Biochemist: Our target is a bacterial RelE/ParE family toxin from a type II toxin-antitoxin system, and the binder is an antibody Fv.

Target sequence: MPRLVYLAAAQRDPLAILDYIIRESGSLAVGGAFVDRLQAHCEKLASLPGTMGRARPELLPDIRSSAYGSYVIFFRYRDEALEIVNVLEGHRDIESMFGQPPPD

Starting Fv: VH: EVQLVESGGGLIQPGGSLRLSCAASGLTFSNPASSWVRQAPGKGLEWVSVIISASEIYYADSVKGRFTISRDNSKNTLYLQMNSLRAEDTAVYYCARKTFLGESWGQGTLVTVSS VL: DIQMTQSPSSLSASVGDRVTITCQASQDVIDIVNWYQQKPGKAPKLLIYDADILQTGVPSRFSGSGSGTDFTFTISSLQPEDIATYYCQQEFSYQWTFGQGTRLEIK

This is the structural model for those sequences.
Amino acid sequence: MPRLVYLAAAQRDPLAILDYIIRESGSLAVGGAFVDRLQAHCEKLASLPGTMGRARPELLPDIRSSAYGSYVIFFRYRDEALEIVNVLEGHRDIESMFGQPPPD
Amino acid sequence: EVQLVESGGGLIQPGGSLRLSCAASGLTFSNPASSWVRQAPGKGLEWVSVIISASEIYYADSVKGRFTISRDNSKNTLYLQMNSLRAEDTAVYYCARKTFLGESWGQGTLVTVSS
Amino acid sequence: DIQMTQSPSSLSASVGDRVTITCQASQDVIDIVNWYQQKPGKAPKLLIYDADILQTGVPSRFSGSGSGTDFTFTISSLQPEDIATYYCQQEFSYQWTFGQGTRLEIK
Repeated sequence: MPRLVYLAAAQRDPLAILDYIIRESGSLAVGGAFVDRLQAHCEKLASLPGTMGRARPELLPDIRSSAYGSYVIFFRYRDEALEIVNVLEGHRDIESMFGQPPPD
Repeated sequence: EVQLVESGGGLIQPGGSLRLSCAASGLTFSNPASSWVRQAPGKGLEWVSVIISASEIYYADSVKGRFTISRDNSKNTLYLQMNSLRAEDTAVYYCARKTFLGESWGQGTLVTVSS
Repeated sequence: DIQMTQSPSSLSASVGDRVTITCQASQDVIDIVNWYQQKPGKAPKLLIYDADILQTGVPSRFSGSGSGTDFTFTISSLQPEDIATYYCQQEFSYQWTFGQGTRLEIK
């Protein structure tokens, strides 16, 4: 079973999502509940046999995606891990985002 | 609670066009995943289209190329442009929208495609 | 396309009975399965999302379970207001497919 790994951008994404939902709903509880479900979904995605989601070769050769609520989870399988690359809401220029080297 | 109101349904001849609207109010994501679902008289629910994000838009095969989903975030409104309508498109059309912890539905608007 | 097959197509039960409806996906959908209640002339109402999470405000007699391809919806003690048609739906693929529905009646 692949282990779950969050890459650098994906480590920041749930915190940004939490902050957004708290701001918009006025509720830490609502934001926390959503982020907990998103993280549980990623764990379940990693625990299942085989390859999950839809292949996205137009973005990068090994990138896959799976929707959750109003977000899209972008991930790949590497070194017996499922690596979460990003969790994104509505990006008009997704190709540009995956085609650029990650900043340090 | 998110509240959704559909409008724009009516009687149209085959080959005609209609634009459905779904106005939303209440707390939700600013770009919520939003969908259209239809139900022909006496039949089950049929998914039509979804807009998950600005670049993640999908259609049922039966409507692809004829229907276009869109939204106007400044008006908090979801649209379905329906072109080249056929008799089998006759249905009540519902909009649905993700909330932070679930989903809300409108009451539906009837589209009748008949000569 | 992922097909969602509900069983049974219709069901008759008494007030207080435990009611079980099943839904089978033609492919693995993880737990991205919703259950809806629809009363005649009304919009569908979301009861359960992610296979087993109750929507806020839904009575606790409703529950769901399952993962992968096999999903179960349960009403622990049937009430008269539960007369409706129930639908499962998967949202894992880009074709958000519904089951054909289960009509529930009270004896």

What is the site like?

Structural biologist: It spans helices, strands and loops, mixing hydrophobic residues such as L45 and L48 with basic ones such as R37, R54 and R56. Binder residues carry H: or L: for heavy or light chain, and unprefixed residues are the target's. Numbering is sequential along each chain. All structures here are computed, so every effect on binding is a prediction, not a measurement.

Biochemist: We compare each candidate with the incumbent, the best design so far. What does L:Y94E do?

Structural biologist: L:Y94, in CDR-L3, rests against R54. Predicted affinity increases, and this candidate becomes the incumbent. Glutamate keeps that contact and adds a salt bridge to R54. Charge pairing probably outweighs losses elsewhere, including the hydrogen bond from H:Y58 to the same arginine.

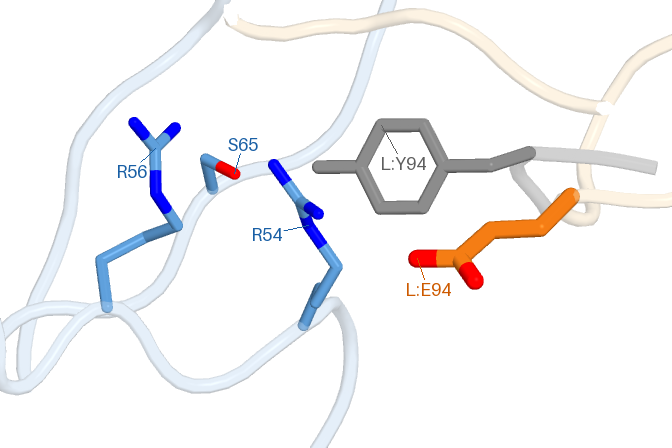
L:Y94E beside R54, R56 and S65, with the old side chain gray, the new one orange and target residues blue. Here and below, any dashes link polar atoms that lie close in one sampled model; the text goes by what most predictions agree on, which may be fewer bonds.

Biochemist: What about L:F92V, in the same loop?

Structural biologist: L:F92 lies against H41, L45 and L48. Computed binding goes down, so phenylalanine stays. Valine makes no lasting contact with the target, probably because it is too short to reach this largely hydrophobic helical surface.

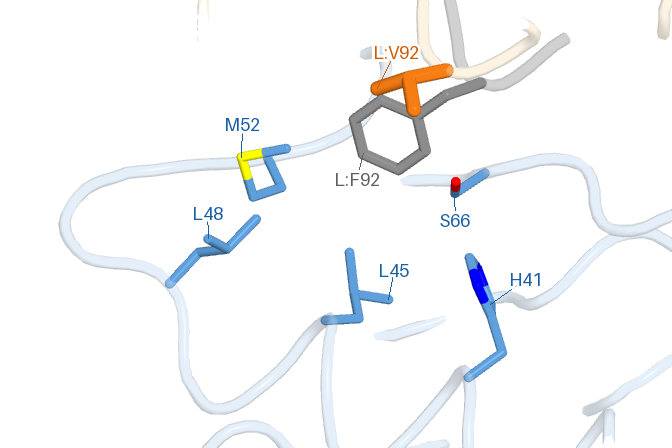
L:F92V with H41, L45, L48 and M52.

Biochemist: How does H:F29Y/H:P32S fare in CDR-H1?

Structural biologist: In the incumbent, H:F29 contacts S70, which H:P32 only grazes. The pair is predicted to improve binding and is carried forward. Tyrosine meets E24, serine still just brushes S70, and nearby H:N31 gains contact with Y20 and a hydrogen bond to Y71. Removing proline may let the loop settle differently, but neither mutation can be credited alone.

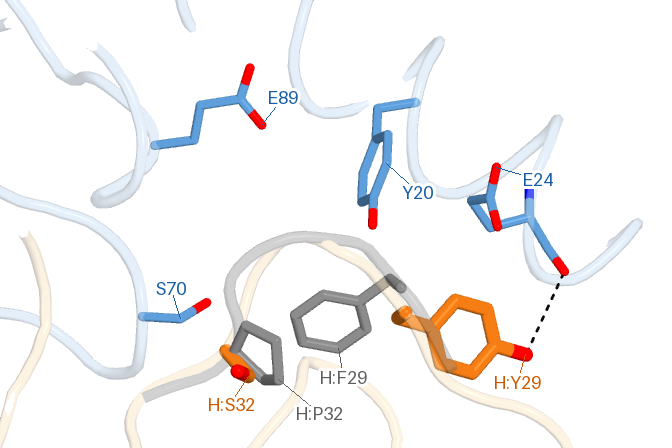
H:F29Y/H:P32S with Y20, E24, S70 and E89.

Biochemist: And H:S55R/L:E94L?

Structural biologist: H:S55, in CDR-H2, hydrogen-bonds to R56 and, through its backbone, to R54, while L:E94 pairs with R54. Predicted binding is far weaker, and the incumbent stands. Arginine reaches I94 and forms a salt bridge with E95, and leucine touches A67, but the old bonds disappear. Adding positive charge and removing negative charge beside two target arginines is a plausible cause.

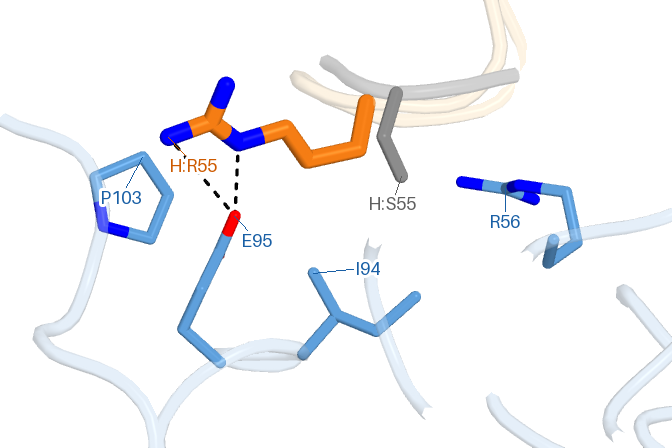
H:S55R with R56, I94 and E95.

Biochemist: What happens with H:N31M?

Structural biologist: This CDR-H1 asparagine touches Y20, Y71 and E89, and hydrogen-bonds to S70, Y71 and the G90 backbone. The mutation is expected to reduce affinity and is dropped. Methionine preserves the packing but none of those hydrogen bonds, suggesting that the polar amide matters here.

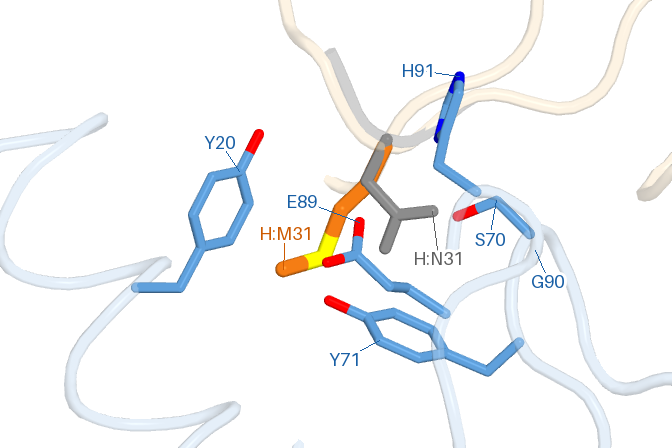
H:N31M with Y20, S70, Y71, E89 and G90.

Biochemist: What comes of H:Y58E/L:D50Y?

Structural biologist: H:Y58, in CDR-H2, skims R54 and A67. L:D50, in CDR-L2, has a salt bridge to R37 and a hydrogen bond to Y68. Predicted affinity is about the same, so neither mutation is kept. H:E58 pairs with R54, while L:Y50 leans on Y68 and hydrogen-bonds to the G69 backbone. These gains may be offset by losses, including the light chain's salt bridges to R37 and K44.

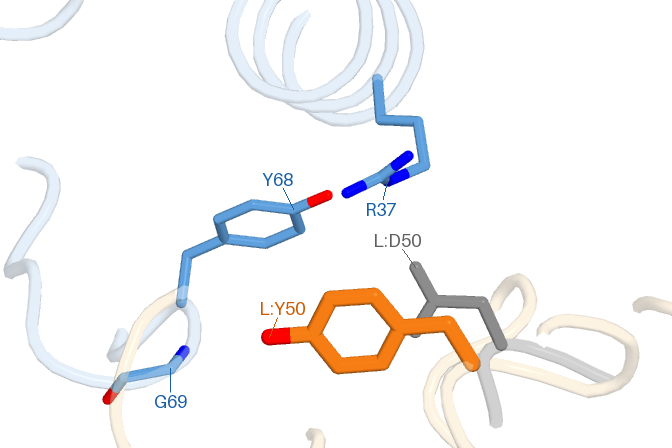
L:D50Y with R37, Y68 and G69.

Biochemist: How about L:I32L/L:D50E?

Structural biologist: L:I32, in CDR-L1, contacts H41 and Y68, and L:D50 bonds to R37 and Y68 as before. Computed binding goes up, making this the incumbent. Leucine keeps the same partners, while glutamate retains both bonds and also packs against Y68. Its extra length may fit better, though the leucine could contribute too. L:E94 loses its salt bridge here but still touches R54.

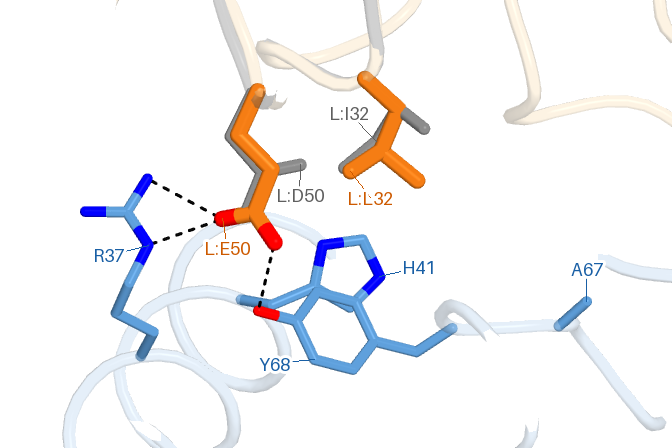
L:I32L/L:D50E with R37, H41 and Y68.

Biochemist: What does L:I30S/L:F92R do?

Structural biologist: L:I30, in CDR-L1, sits against K44, L45 and L48, and L:F92 covers H41, L45, L48 and M52. Predicted affinity decreases sharply, and the candidate is discarded. The model gives no reliable placement, so the new contacts are unknown. Polar replacements probably suit the leucine-rich patch poorly.

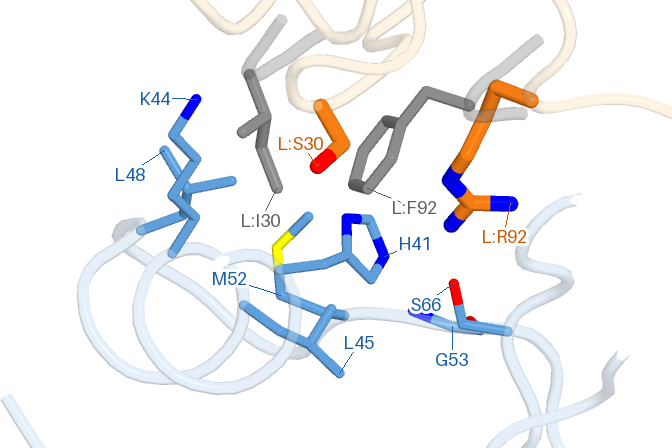
L:I30S/L:F92R with H41, K44, L45, L48 and M52.

Biochemist: And H:A33R/H:E56D?

Structural biologist: H:A33, in CDR-H1, touches S70. H:E56, in CDR-H2, pairs with R56, hydrogen-bonds to S65 and contacts V72. Computed binding hardly moves, and the incumbent remains. Arginine still touches only S70. Aspartate forms salt bridges with both R54 and R56 but gives up the S65 bond, possibly an even trade.

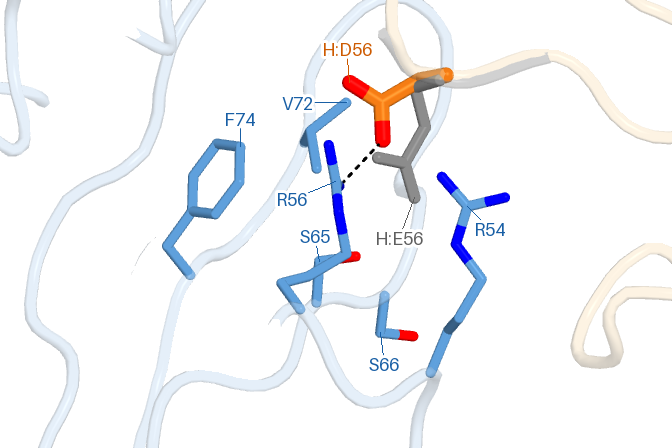
H:E56D with R54, R56, S65 and V72.

Biochemist: What is the effect of H:S55T?

Structural biologist: H:S55 now makes backbone hydrogen bonds to R54 and R56, and its hydroxyl also bonds to R56. Predicted binding is essentially unchanged, so serine stays. Threonine loses the R54 bond but keeps those to R56, suggesting that either small hydroxyl side chain can serve.

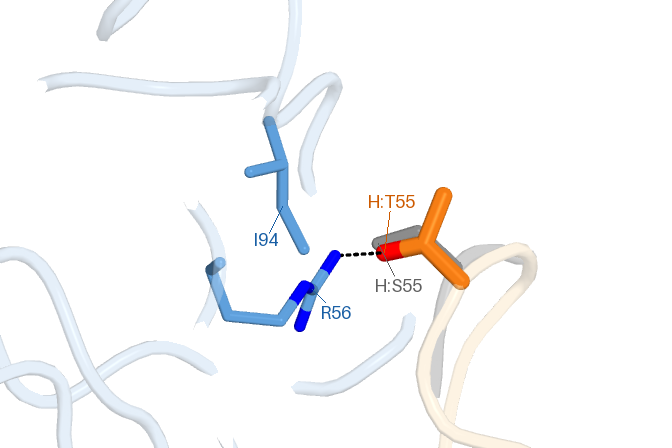
H:S55T with R56 and I94.

Biochemist: And in the combination H:S55T/H:T99D?

Structural biologist: H:S55 starts with those same bonds, while H:T99, in CDR-H3, has no consistent target partner. Expected affinity stays level, and the pair is not adopted. Threonine holds R56 and here also touches I94 and E95. Aspartate finds no partner either, which may explain why its charge matters little.

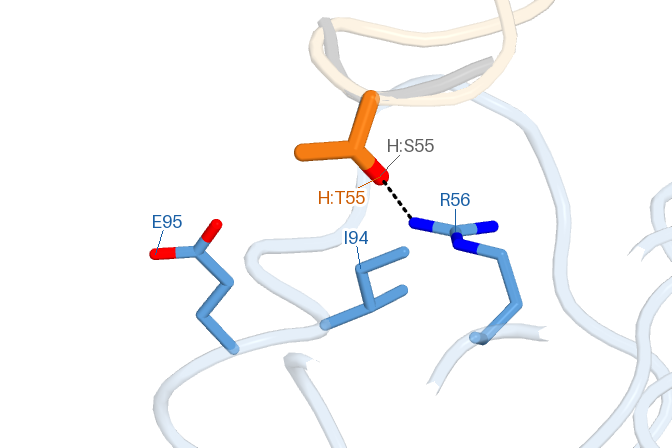
H:S55T with R56, I94 and E95.

Biochemist: How does H:S53N/L:F92Q compare?

Structural biologist: H:S53, in CDR-H2, lies against G90, and L:F92 occupies its patch around L45. The pair is predicted to impair binding and is set aside. Asparagine contacts E89, glutamine only brushes H41, M52 and S66, and H:S55 loses its backbone bonds. Lost aromatic packing would agree with the valine result, although the CDR-H2 disturbance may also count.

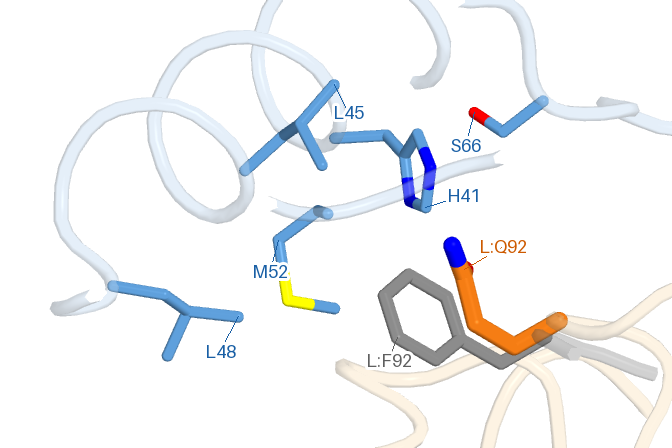
L:F92Q with H41, L45, L48, M52 and S66.

Biochemist: What about H:A33R/H:T99D?

Structural biologist: H:A33 contacts S70, and H:T99 has no stable contact. There is little change in predicted affinity, so the incumbent holds. Arginine keeps the S70 contact and aspartate remains unengaged. New CDR-H1 hydrogen bonds to Y20 and S70 may be balanced by packing lost at G69 and H41.

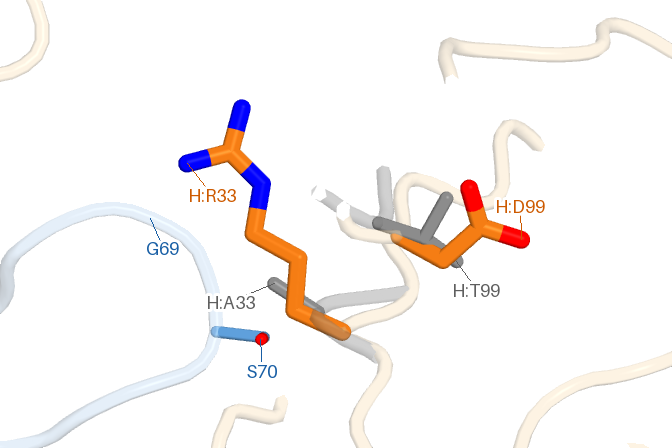
H:A33R/H:T99D with G69 and S70.

Biochemist: What happens in CDR-L1 with L:D28G/L:I30F?

Structural biologist: L:D28 touches L48, and L:I30 meets K44, L45 and L48. Computed binding goes down steeply, so both original residues stay. Glycine loses contact. Phenylalanine keeps isoleucine's partners and adds H41, but L:F92 comes away from H41 and L45. The new ring may crowd its neighbor, or glycine may loosen the loop; this pair cannot separate the two.

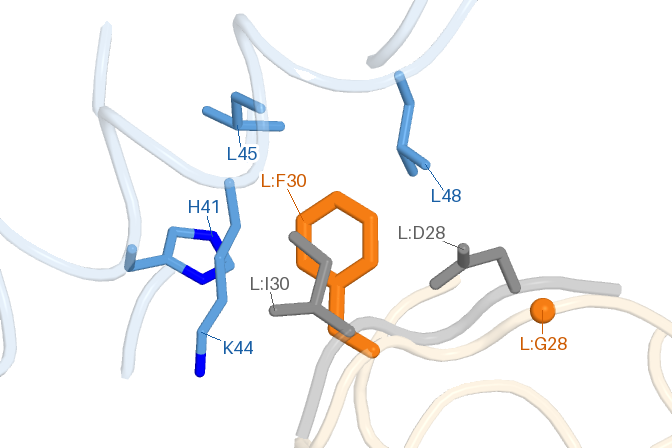
L:D28G/L:I30F with H41, K44, L45 and L48.

Biochemist: And H:S32G/L:E94D?

Structural biologist: H:S32 grazes S70, and L:E94 rests on R54. Predicted binding is much the same, leaving the incumbent in place. Glycine lightly touches S70 and E89, while aspartate stays against R54. A marginal contact and a conserved negative charge probably explain the tolerance.

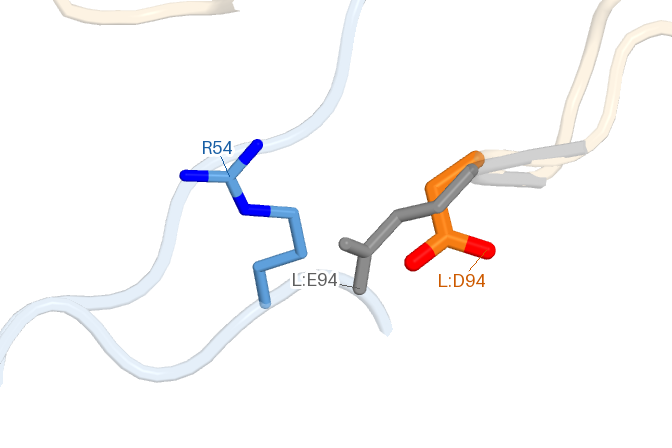
L:E94D with R54.

Biochemist: What about restoring starting residues with H:Y29F/L:E94Y?

Structural biologist: H:Y29 contacts E24, and L:E94 contacts R54. Predicted affinity decreases, and the reversions are rejected. Phenylalanine has no settled contact. Tyrosine lies against R54, S66 and A67 and hydrogen-bonds to S65 and the S66 and A67 backbones, but H:E56 loses its S65 bond and H:S55 its R54 bond. The added contacts apparently fail to repay these losses and the missing charge.

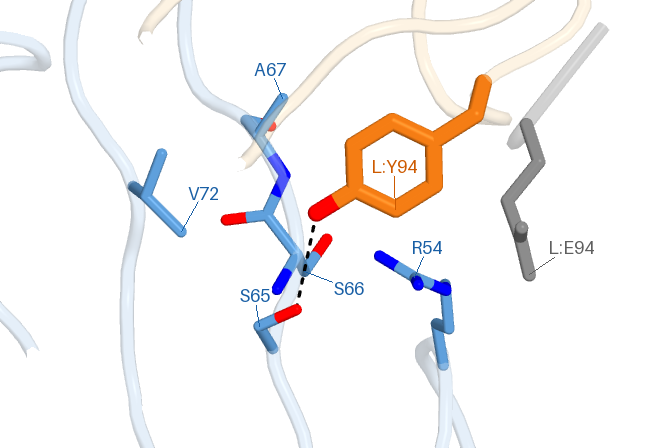
L:E94Y with R54, S65, S66 and A67.

Biochemist: What does H:I52H do?

Structural biologist: H:I52, in CDR-H2, nestles against S70 and V72. Predicted binding is weaker, so isoleucine is retained. Histidine touches A67 and V72, while H:S55 loses its backbone bonds and H:E56 its S65 bond. The more polar ring may shift the loop away from those partners.

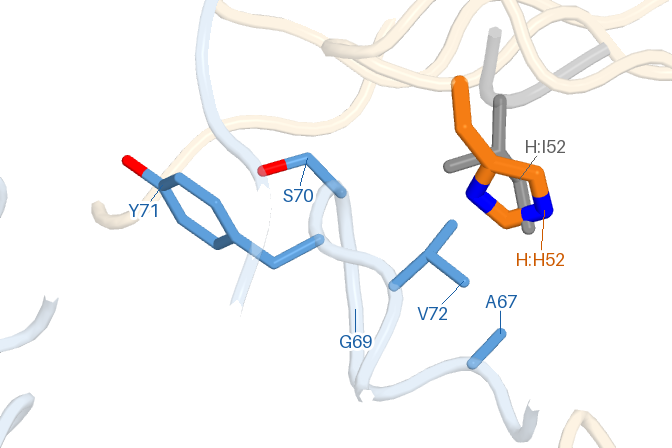
H:I52H with A67, S70 and V72.

Biochemist: Which design is best overall?

Structural biologist: The incumbent carrying H:F29Y/H:P32S/L:I32L/L:D50E/L:Y94E. Its predicted binding is far stronger than the starting design's, and its interface is modeled with confidence.

Final Fv: VH: EVQLVESGGGLIQPGGSLRLSCAASGLTYSNSASSWVRQAPGKGLEWVSVIISASEIYYADSVKGRFTISRDNSKNTLYLQMNSLRAEDTAVYYCARKTFLGESWGQGTLVTVSS VL: DIQMTQSPSSLSASVGDRVTITCQASQDVIDLVNWYQQKPGKAPKLLIYEADILQTGVPSRFSGSGSGTDFTFTISSLQPEDIATYYCQQEFSEQWTFGQGTRLEIK

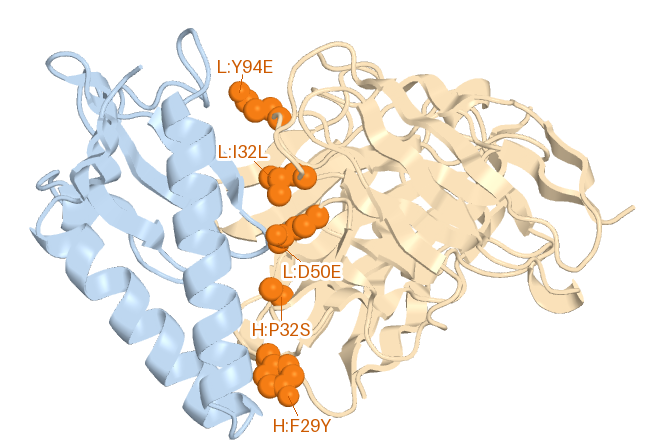
The whole final complex, with the target pale blue, the binder pale orange and side chains that differ from the start as orange spheres.

Biochemist: So what does this target want from a binder?

Structural biologist: The predictions favor hydrophobic cover for the patch around L45 and L48, with phenylalanine at L:92 and isoleucine at L:30. H:F100 covers another patch around I21, V30 and F34, though no candidate tests it.

They also favor acids facing the arginines: glutamate at L:50 by R37, adopted together with L:L32, and glutamate or aspartate at L:94 by R54 and at H:56 by R56. CDR-H2 does best with isoleucine at H:52 and a small hydroxyl side chain at H:55. In CDR-H1, the preference is for a hydrogen-bonding asparagine at H:31, alongside the H:Y29 and H:S32 pair.

The predictions argue against shrinking L:F92, putting methionine at H:31 or putting histidine at H:52. Paired mutations also caution against polar residues on the leucine patch, a bulky L:30 combined with glycine at L:28, and a shift toward positive charge near R54 and R56. A new contact is worth seeking mainly when the neighboring packing and hydrogen bonds survive it.